Substitutions in a nanobody designed against a bacterial RTX toxin-activating lysine-acyltransferase

The target is a bacterial RTX toxin-activating lysine-acyltransferase: MNSRPPPADQQIGYFEALGMLTELALHSALHRNWFVADIGINLVPALRTGQCKIYFDEHRMPTSFATWALVHDDDHKALRNHGRTPPPDRWASGAHLWFIDVVAPFGNVREIVRDLQRRHFPHLPVAHAVRRNVDGSMRRIQTWHNAMARHDQADGGLRPPAGQQAGMPGRSGTLRRQDR

The starting nanobody, numbered sequentially rather than by an antibody scheme, is: QVQLQESGGGLVQAGGSLRLSCAASGRTVSDLIMGWYRQAPGKEREFVATIFYFDLTDYADSVKGRFTISRDNAKNTVYLQMNSLKPEDTAVYYCAAKEVDYTKARPPRLDMDYWGQGTQVTVSS

This is the structural model for those sequences.
Amino acid sequence: MNSRPPPADQQIGYFEALGMLTELALHSALHRNWFVADIGINLVPALRTGQCKIYFDEHRMPTSFATWALVHDDDHKALRNHGRTPPPDRWASGAHLWFIDVVAPFGNVREIVRDLQRRHFPHLPVAHAVRRNVDGSMRRIQTWHNAMARHDQADGGLRPPAGQQAGMPGRSGTLRRQDR
Amino acid sequence: QVQLQESGGGLVQAGGSLRLSCAASGRTVSDLIMGWYRQAPGKEREFVATIFYFDLTDYADSVKGRFTISRDNAKNTVYLQMNSLKPEDTAVYYCAAKEVDYTKARPPRLDMDYWGQGTQVTVSS
């Protein structure tokens, strides 16, 4: 038996991951119309920096993925104002969290965002994404507020008692205008 | 299971240059995210430079333009070329390495799996 499931001591290699992302992208109306160059702009930097998570079902089949950049102020502004994906060498340049692509043809975007915010980025109060039209143009900016992030500035600096550990909900929920 | 050995530290005058080396064993450096970190006395360890897959690089703002990270796969070694050194660059420099795992979300500058023992760099004024 040639068992190639992900055993505890094996990893998904770079090219295997690229294949999984590409296969999942075929099931998305936006992504299936990409040029090959768009893979180089949007997926390759995520994979090279390791800023990508692939989700699997109980049968070890890929269902969805997310990619993100952690950018400095200049690229944050470029994303916010123009929807401009950072150049490859600036995906790990700072602390502004942007989900670049979230592709969930067999999964759930809300669950992916919750997982990333709770498990990986518990200290970051917000994450952003550019919501795009099918032709790739910017439609709007989405912002998610992390209920598990610290709250002390919203409460005038006071911290919750010991029974309210990290990840307690806060006054998050101030939203940018979404799609209205 | 990955071992990292730094070398090349020492005393140098301000404005001078130094090259640090990090020899790896147990894994090929091309299969790892590799980085340099530094810690000055009484301060937190801070990020200096990272080299990702296919020689994609990233630097702390304080060293951009002065420091260059590179690797030599034949020697299984990563380098930090430090030019235009300043007294503020005085620190213990650590080599670090990380395995990429696309089933987890890990920040690229944090959660390094393997660390060297460090090499001292002292920049005199």

All structures and binding outcomes described here are computed predictions, and none has been measured.

V100T/R106S, in CDR3, decreases predicted affinity relative to the starting design, which remains the template, the best design so far. Binder Val100 only grazes target Gln11 and Gly50, and threonine keeps just the Gly50 contact. Binder Arg106 brushes target Trp68, while serine brushes Trp68 and Gly50. The nanobody shifts, and its Tyr102 stops packing against target Ile12, so the cost may be indirect.

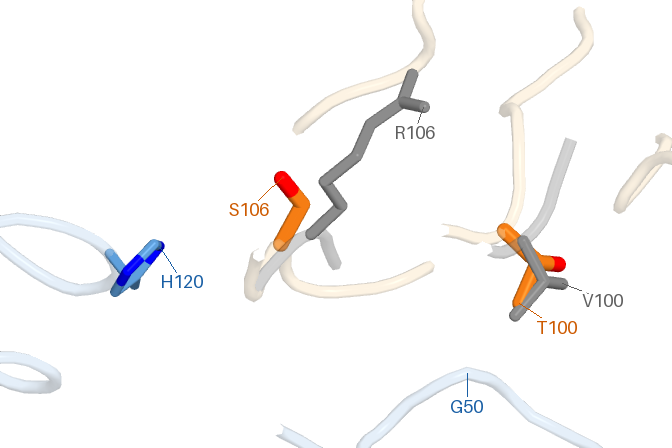
V100T/R106S near target Gly50 and His120, with old side chains in gray, new ones in orange and target residues in blue. Throughout, dashed lines are the polar contacts of just the one model drawn; the text follows the consensus of the predictions, so the two can differ.

With F52Y/F54L, in CDR2, predicted affinity falls. Binder Phe52 rests on target Arg48 and Thr49, but tyrosine retains only Thr49. Binder Phe54 covers target Tyr14, Phe15 and Arg48, and the smaller leucine gives up Phe15. The lost packing probably outweighs a new contact between binder Ile33 and target Thr49 in the shifted pose.

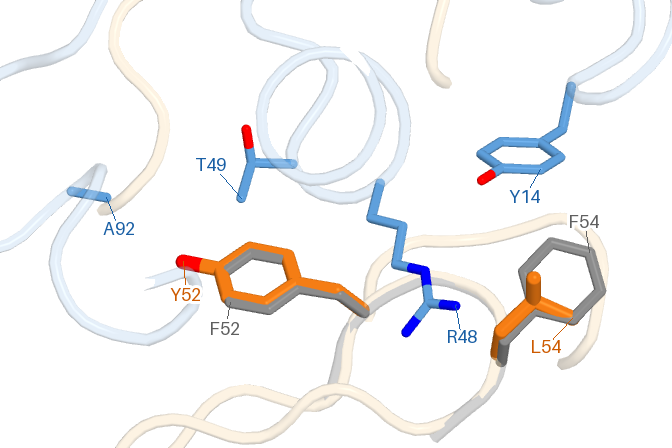
F52Y/F54L near target Tyr14, Arg48, Thr49 and Ala92, with the old binder superimposed on the new pose.

Y102R decreases predicted affinity sharply and leaves no reliable binding pose. In the template, binder Tyr102 lies among target Ile12, Tyr14, Ala17, Leu47, Cys52 and Ile54. Its hydroxyl hydrogen-bonds to the Leu47 backbone, and its main chain pairs with that of Ile54. This largely nonpolar pocket is probably a poor place for a flexible, charged arginine.

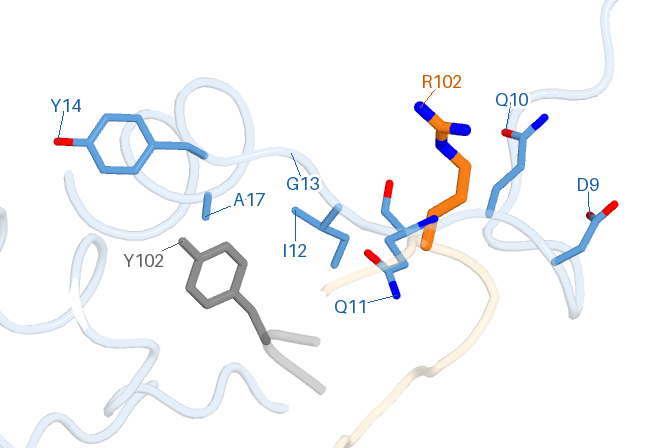
Y102R superimposed on the template pose, near target Gln11, Ile12, Tyr14 and Ala17.

Y53S/V100I lowers predicted affinity. Binder Tyr53 lies against target Tyr14 and Arg48. In the altered pose, serine keeps the Arg48 contact and adds a backbone hydrogen bond to it, but no longer reaches Tyr14. Binder Ile100 makes only glancing contacts, with target Gln11, Arg48 and Gly50. Losing the Tyr14 contact is a plausible cause, though the pair does not isolate it.

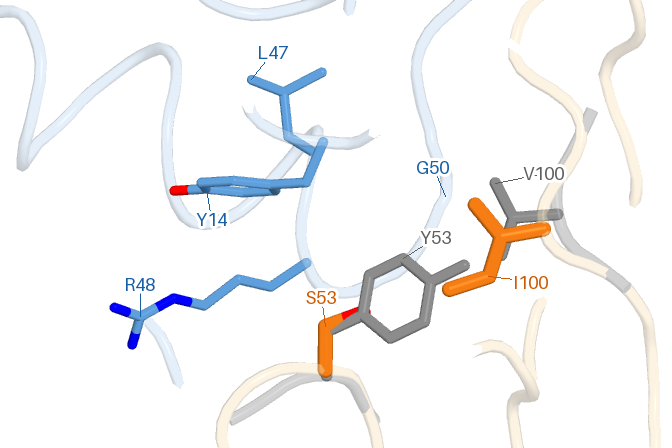
Y53S/V100I beside target Tyr14, Leu47, Arg48 and Gly50.

For F52L/T103D, predicted affinity falls steeply, and the variant cannot be placed with confidence. Leucine removes the binder ring that lies on target Arg48 and Thr49. Aspartate introduces a charge next to binder Tyr102, where Thr103 skims target Ile12, Lys53, Ile54 and Phe56. Either the lost ring or a carboxylate near this mostly hydrophobic surface could be responsible.

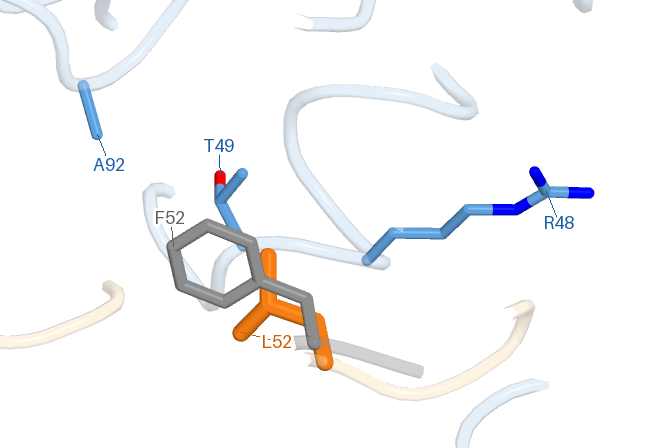
F52L superimposed on the template pose, near target Arg48, Thr49 and Ala92.

A105Y produces a large decrease in predicted affinity. Binder Ala105 sits against target Trp68 and His120, and its backbone hydrogen-bonds to His120. The tyrosine variant has no dependable pose, which suggests that a site suited to a methyl group cannot hold an aromatic ring.

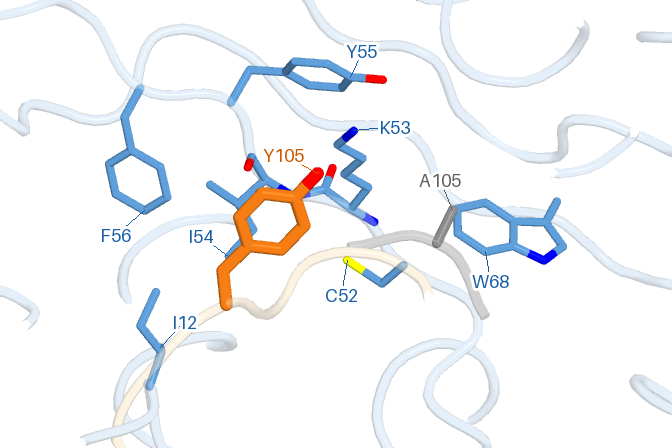
A105Y superimposed on the template pose, near target Cys52, Lys53, Ile54, Phe56 and Trp68.

With Y53S/R109L, predicted affinity falls far below that of the template, and the pose becomes uncertain. Serine again removes the binder ring that contacts target Tyr14. Binder Arg109 lies against target Ser93 and hydrogen-bonds to the Ala92 backbone, a bond that a leucine side chain cannot make. The share of each substitution in the loss is unresolved.

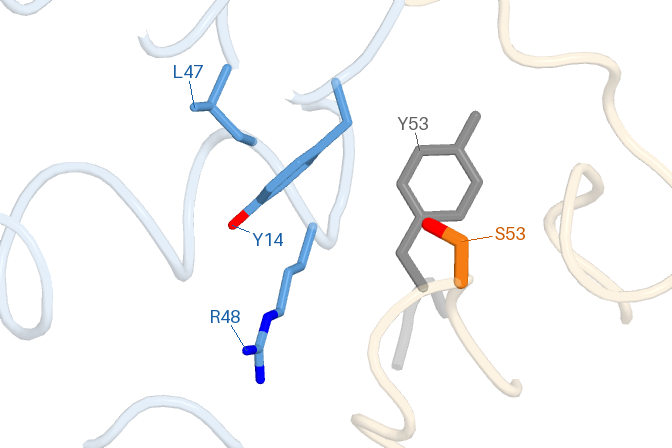
Y53S superimposed on the template pose, near target Tyr14, Leu47 and Arg48.

V100N alone decreases predicted affinity greatly and yields no trustworthy complex. The faint contacts of binder Val100 with target Gln11 and Gly50 do not explain so large an effect. A nonpolar, beta-branched residue here may help shape the loop that presents binder Tyr102.

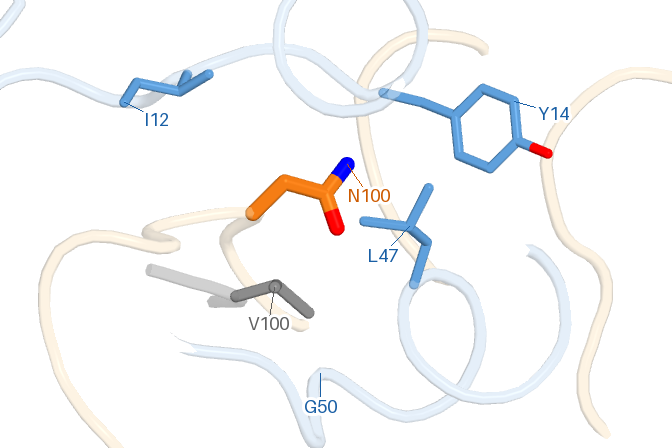
V100N near target Ile12, Tyr14, Leu47 and Gly50.

D58S/P107L increases predicted affinity, and this variant becomes the template. Binder Asp58 simply rests against target Ala92, whereas serine hydrogen-bonds to its backbone. Binder Pro107 has no consistent partner, whereas leucine reaches target Phe121, a suitable surface for an aliphatic side chain. Elsewhere, binder Ala105 also gains contact with Phe121, binder Tyr53 forms a main-chain hydrogen bond with target Arg48, and binder Arg109 adds a bond to the backbone of target Ser93. Both the added packing and the new hydrogen bonds may contribute, and neither substitution can be credited alone.

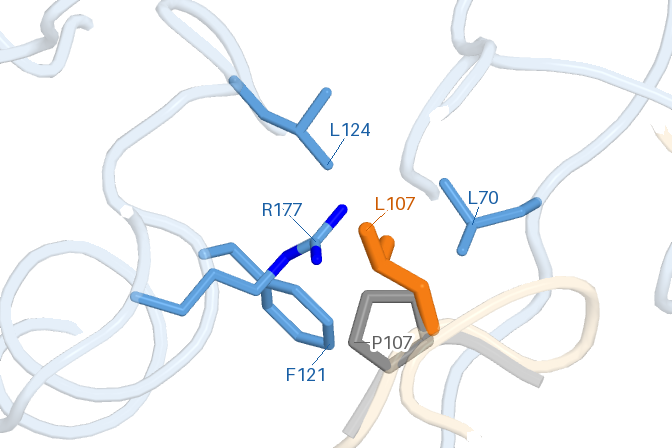
P107L near target Leu70, Phe121 and Leu124, with the old binder superimposed on the new pose.

On this template, F52M/A105S causes a steep fall in predicted affinity. Binder Phe52 now spans target Thr49 and Ala92, and methionine holds only Thr49. Binder Ser105 preserves the alanine's contacts with target Trp68 and His120, including the hydrogen bond, but loses Phe121. The nanobody moves, breaking the hydrogen bonds from its Tyr53, Ser58 and Glu99 to target Arg48, Ala92 and Gln11, respectively. These modest chemical changes thus appear to unsettle both loops.

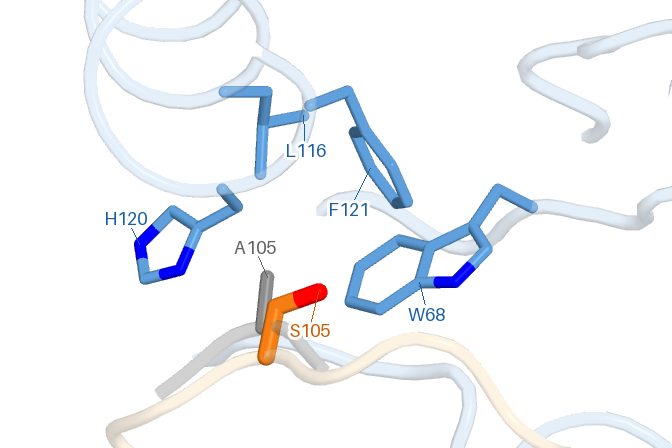
A105S beside target Trp68, Leu116, His120 and Phe121.

Y53N/Y102W lowers predicted affinity by a wide margin, with no well-defined pose. Asparagine offers little nonpolar surface to target Tyr14 and Arg48, the partners of binder Tyr53. Tryptophan remains aromatic, but it is bulkier than binder Tyr102 and lacks the hydroxyl that bonds to target Leu47. Either change could account for the result.

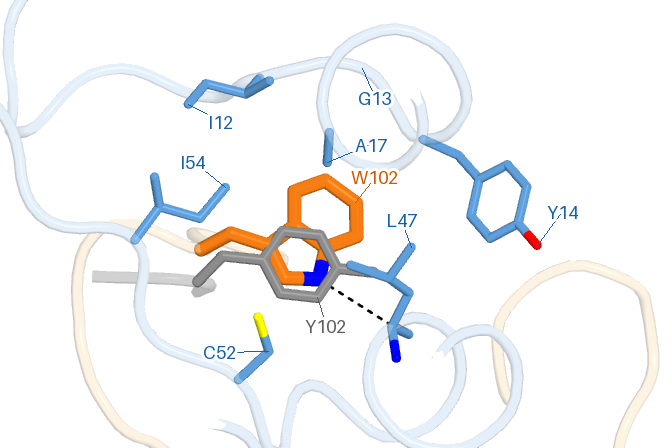
Y102W among target Ile12, Tyr14, Ala17, Leu47, Cys52 and Ile54.

For F54V/A105G, the decrease in predicted affinity is large, and the complex cannot be modelled reliably. Valine is probably too short to replace binder Phe54 across target Tyr14, Phe15 and Arg48. Glycine removes the binder methyl group that faces target Trp68, His120 and Phe121, and it may also loosen CDR3.

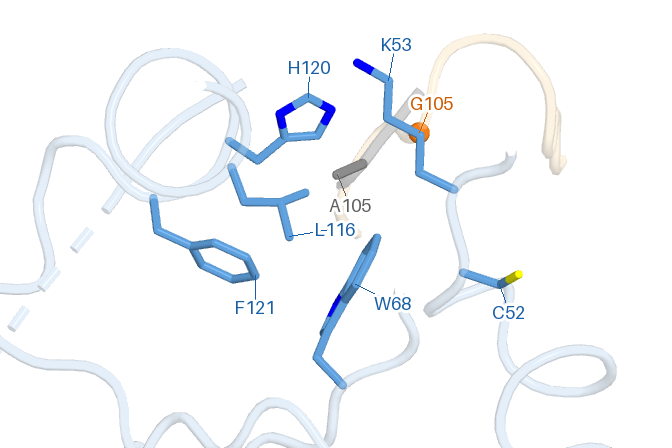
A105G near target Trp68, Leu116, His120 and Phe121.

R109I leaves predicted affinity essentially unchanged and is not carried forward. Binder Arg109 hydrogen-bonds to the backbones of target Ala92 and Ser93 and lies against Ser93, while isoleucine only packs against Ala92. The pose adjusts, and binder Ser58 also loses its bond to Ala92. These hydrogen bonds may be worth little, or the nonpolar contact may compensate for them.

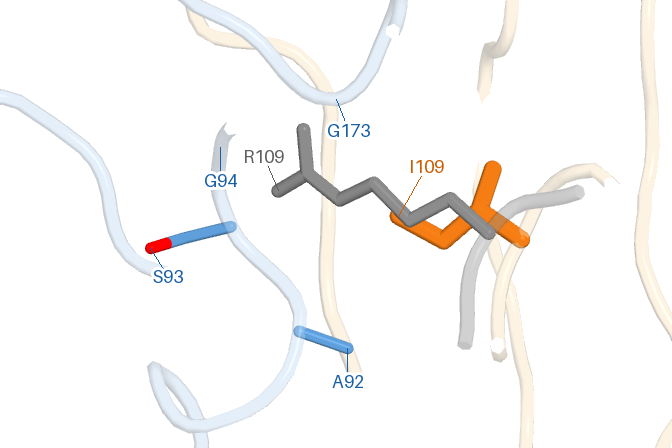
R109I beside target Ala92, Ser93 and Gly94.

With Y102D, predicted affinity falls sharply, and no credible pose emerges. Aspartate lacks the ring that binder Tyr102 sets among target Ile12, Ala17, Leu47, Cys52 and Ile54, and its carboxylate cannot donate a hydrogen bond to the Leu47 backbone. As with arginine, burying a charge here is likely to be costly.

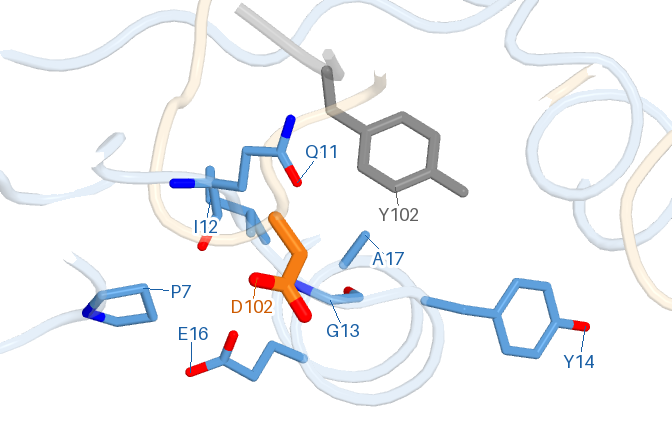
Y102D superimposed on the template pose, near target Ile12, Tyr14, Glu16 and Ala17.

With K98R/K104T, predicted affinity rises, and both substitutions enter the template. Binder Lys98 makes no persistent contact, but arginine, with its longer reach, hydrogen-bonds to the backbone of target Thr49. Binder Thr104, like the lysine before it, only grazes target Cys52, Lys53, Trp68 and His120. A shift in pose costs binder Ser58 its bond to target Ala92 and binder Pro108 its contact with target Gln51. The arginine bond is the most visible explanation for the gain, although the threonine may also contribute.

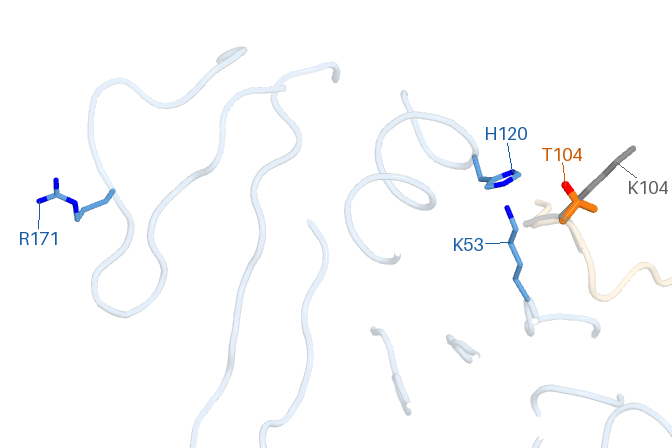
K104T near target Lys53, His120 and Arg171.

Y53L increases predicted affinity and is kept in the template. Binder Leu53 has the same partners as the tyrosine, packing against target Tyr14 and Arg48 and pairing with the Arg48 backbone, so the contacts alone do not explain the gain. The pose shifts, and a compact hydrophobic side chain may seat more easily while still reaching Tyr14, which serine does not.

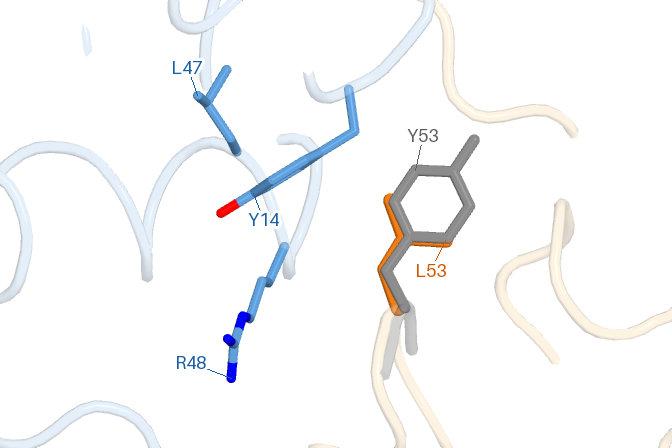
Y53L beside target Tyr14, Leu47 and Arg48.

Y102I brings a large fall in predicted affinity. Binder Ile102 keeps the main-chain hydrogen bond with target Ile54 and contacts Ile12, Ile54 and Phe56. It loses target Tyr14, Ala17, Leu47 and Cys52, along with the bond to the Leu47 backbone. A new contact between binder Leu107 and target Leu158 in the displaced pose does not make up the difference. Hydrophobicity alone appears insufficient for this pocket.

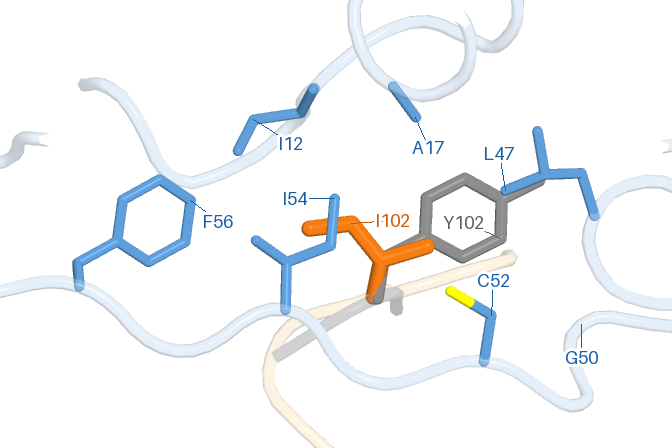
Y102I among target Ile12, Ala17, Leu47, Cys52, Ile54 and Phe56.

F52I decreases predicted affinity, so the template stands. Binder Phe52 bridges target Thr49 and Ala92, whereas isoleucine lies against Arg48 and Thr49. As the nanobody resettles, its Arg109 moves from target Ser93 onto Ala92. A flat phenyl ring probably fits this surface better than a branched aliphatic group.

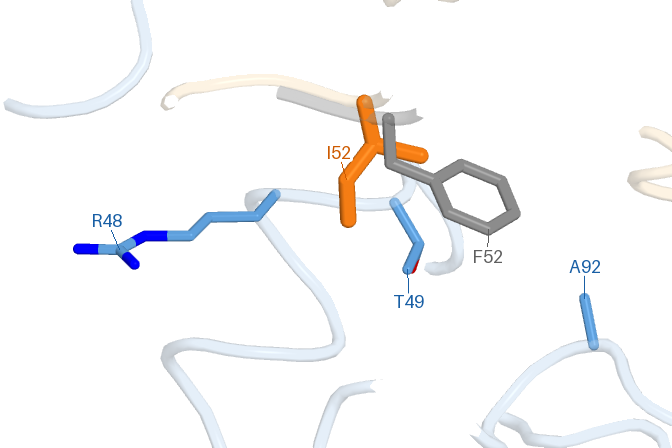
F52I near target Arg48, Thr49 and Ala92.

The best design overall carries Y53L/D58S/K98R/K104T/P107L, has a confidently modelled interface and far exceeds the starting nanobody in predicted affinity. Its sequence is: QVQLQESGGGLVQAGGSLRLSCAASGRTVSDLIMGWYRQAPGKEREFVATIFLFDLTSYADSVKGRFTISRDNAKNTVYLQMNSLKPEDTAVYYCAAREVDYTTARLPRLDMDYWGQGTQVTVSS

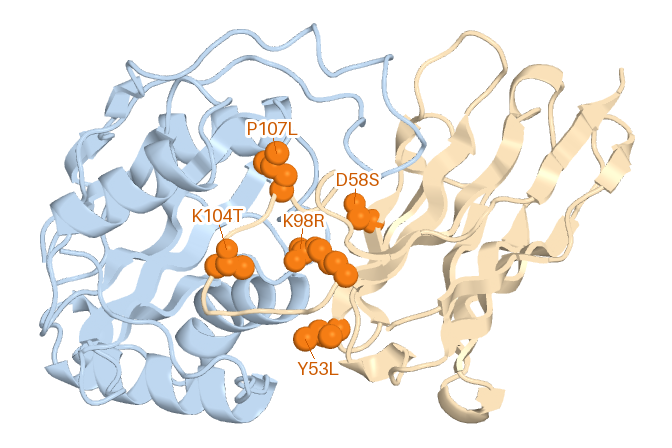
The final complex, with the target in pale blue, the binder in pale orange and side chains that differ from the start as orange spheres.

The predictions favor a binder anchored by Tyr102, whose ring occupies the pocket lined by target Ile12, Tyr14, Ala17, Leu47, Cys52 and Ile54 and whose hydroxyl bonds to the Leu47 backbone. In CDR2 they favor a hydrophobic run, with binder Phe52 on target Thr49 and Ala92, binder Leu53 on target Tyr14 and Arg48, and binder Phe54 extending to target Phe15. The surface formed by target Trp68, His120 and Phe121 suits a small alanine at binder position 105. Binder Leu107 against target Phe121 and binder Arg98 bonded to target Thr49 are favored together with Ser58 and Thr104, although the evidence for these, as for Phe54, comes only from paired substitutions. Binder position 109 accepts either arginine or isoleucine.

The predictions disfavor charged or aliphatic residues at binder position 102, a bulky ring at 105, asparagine in place of Val100 and isoleucine in place of Phe52. Less directly, the paired variants argue against small polar residues at 53, smaller aliphatic residues at 54, tryptophan at 102, aspartate at 103, and serine or glycine at 105.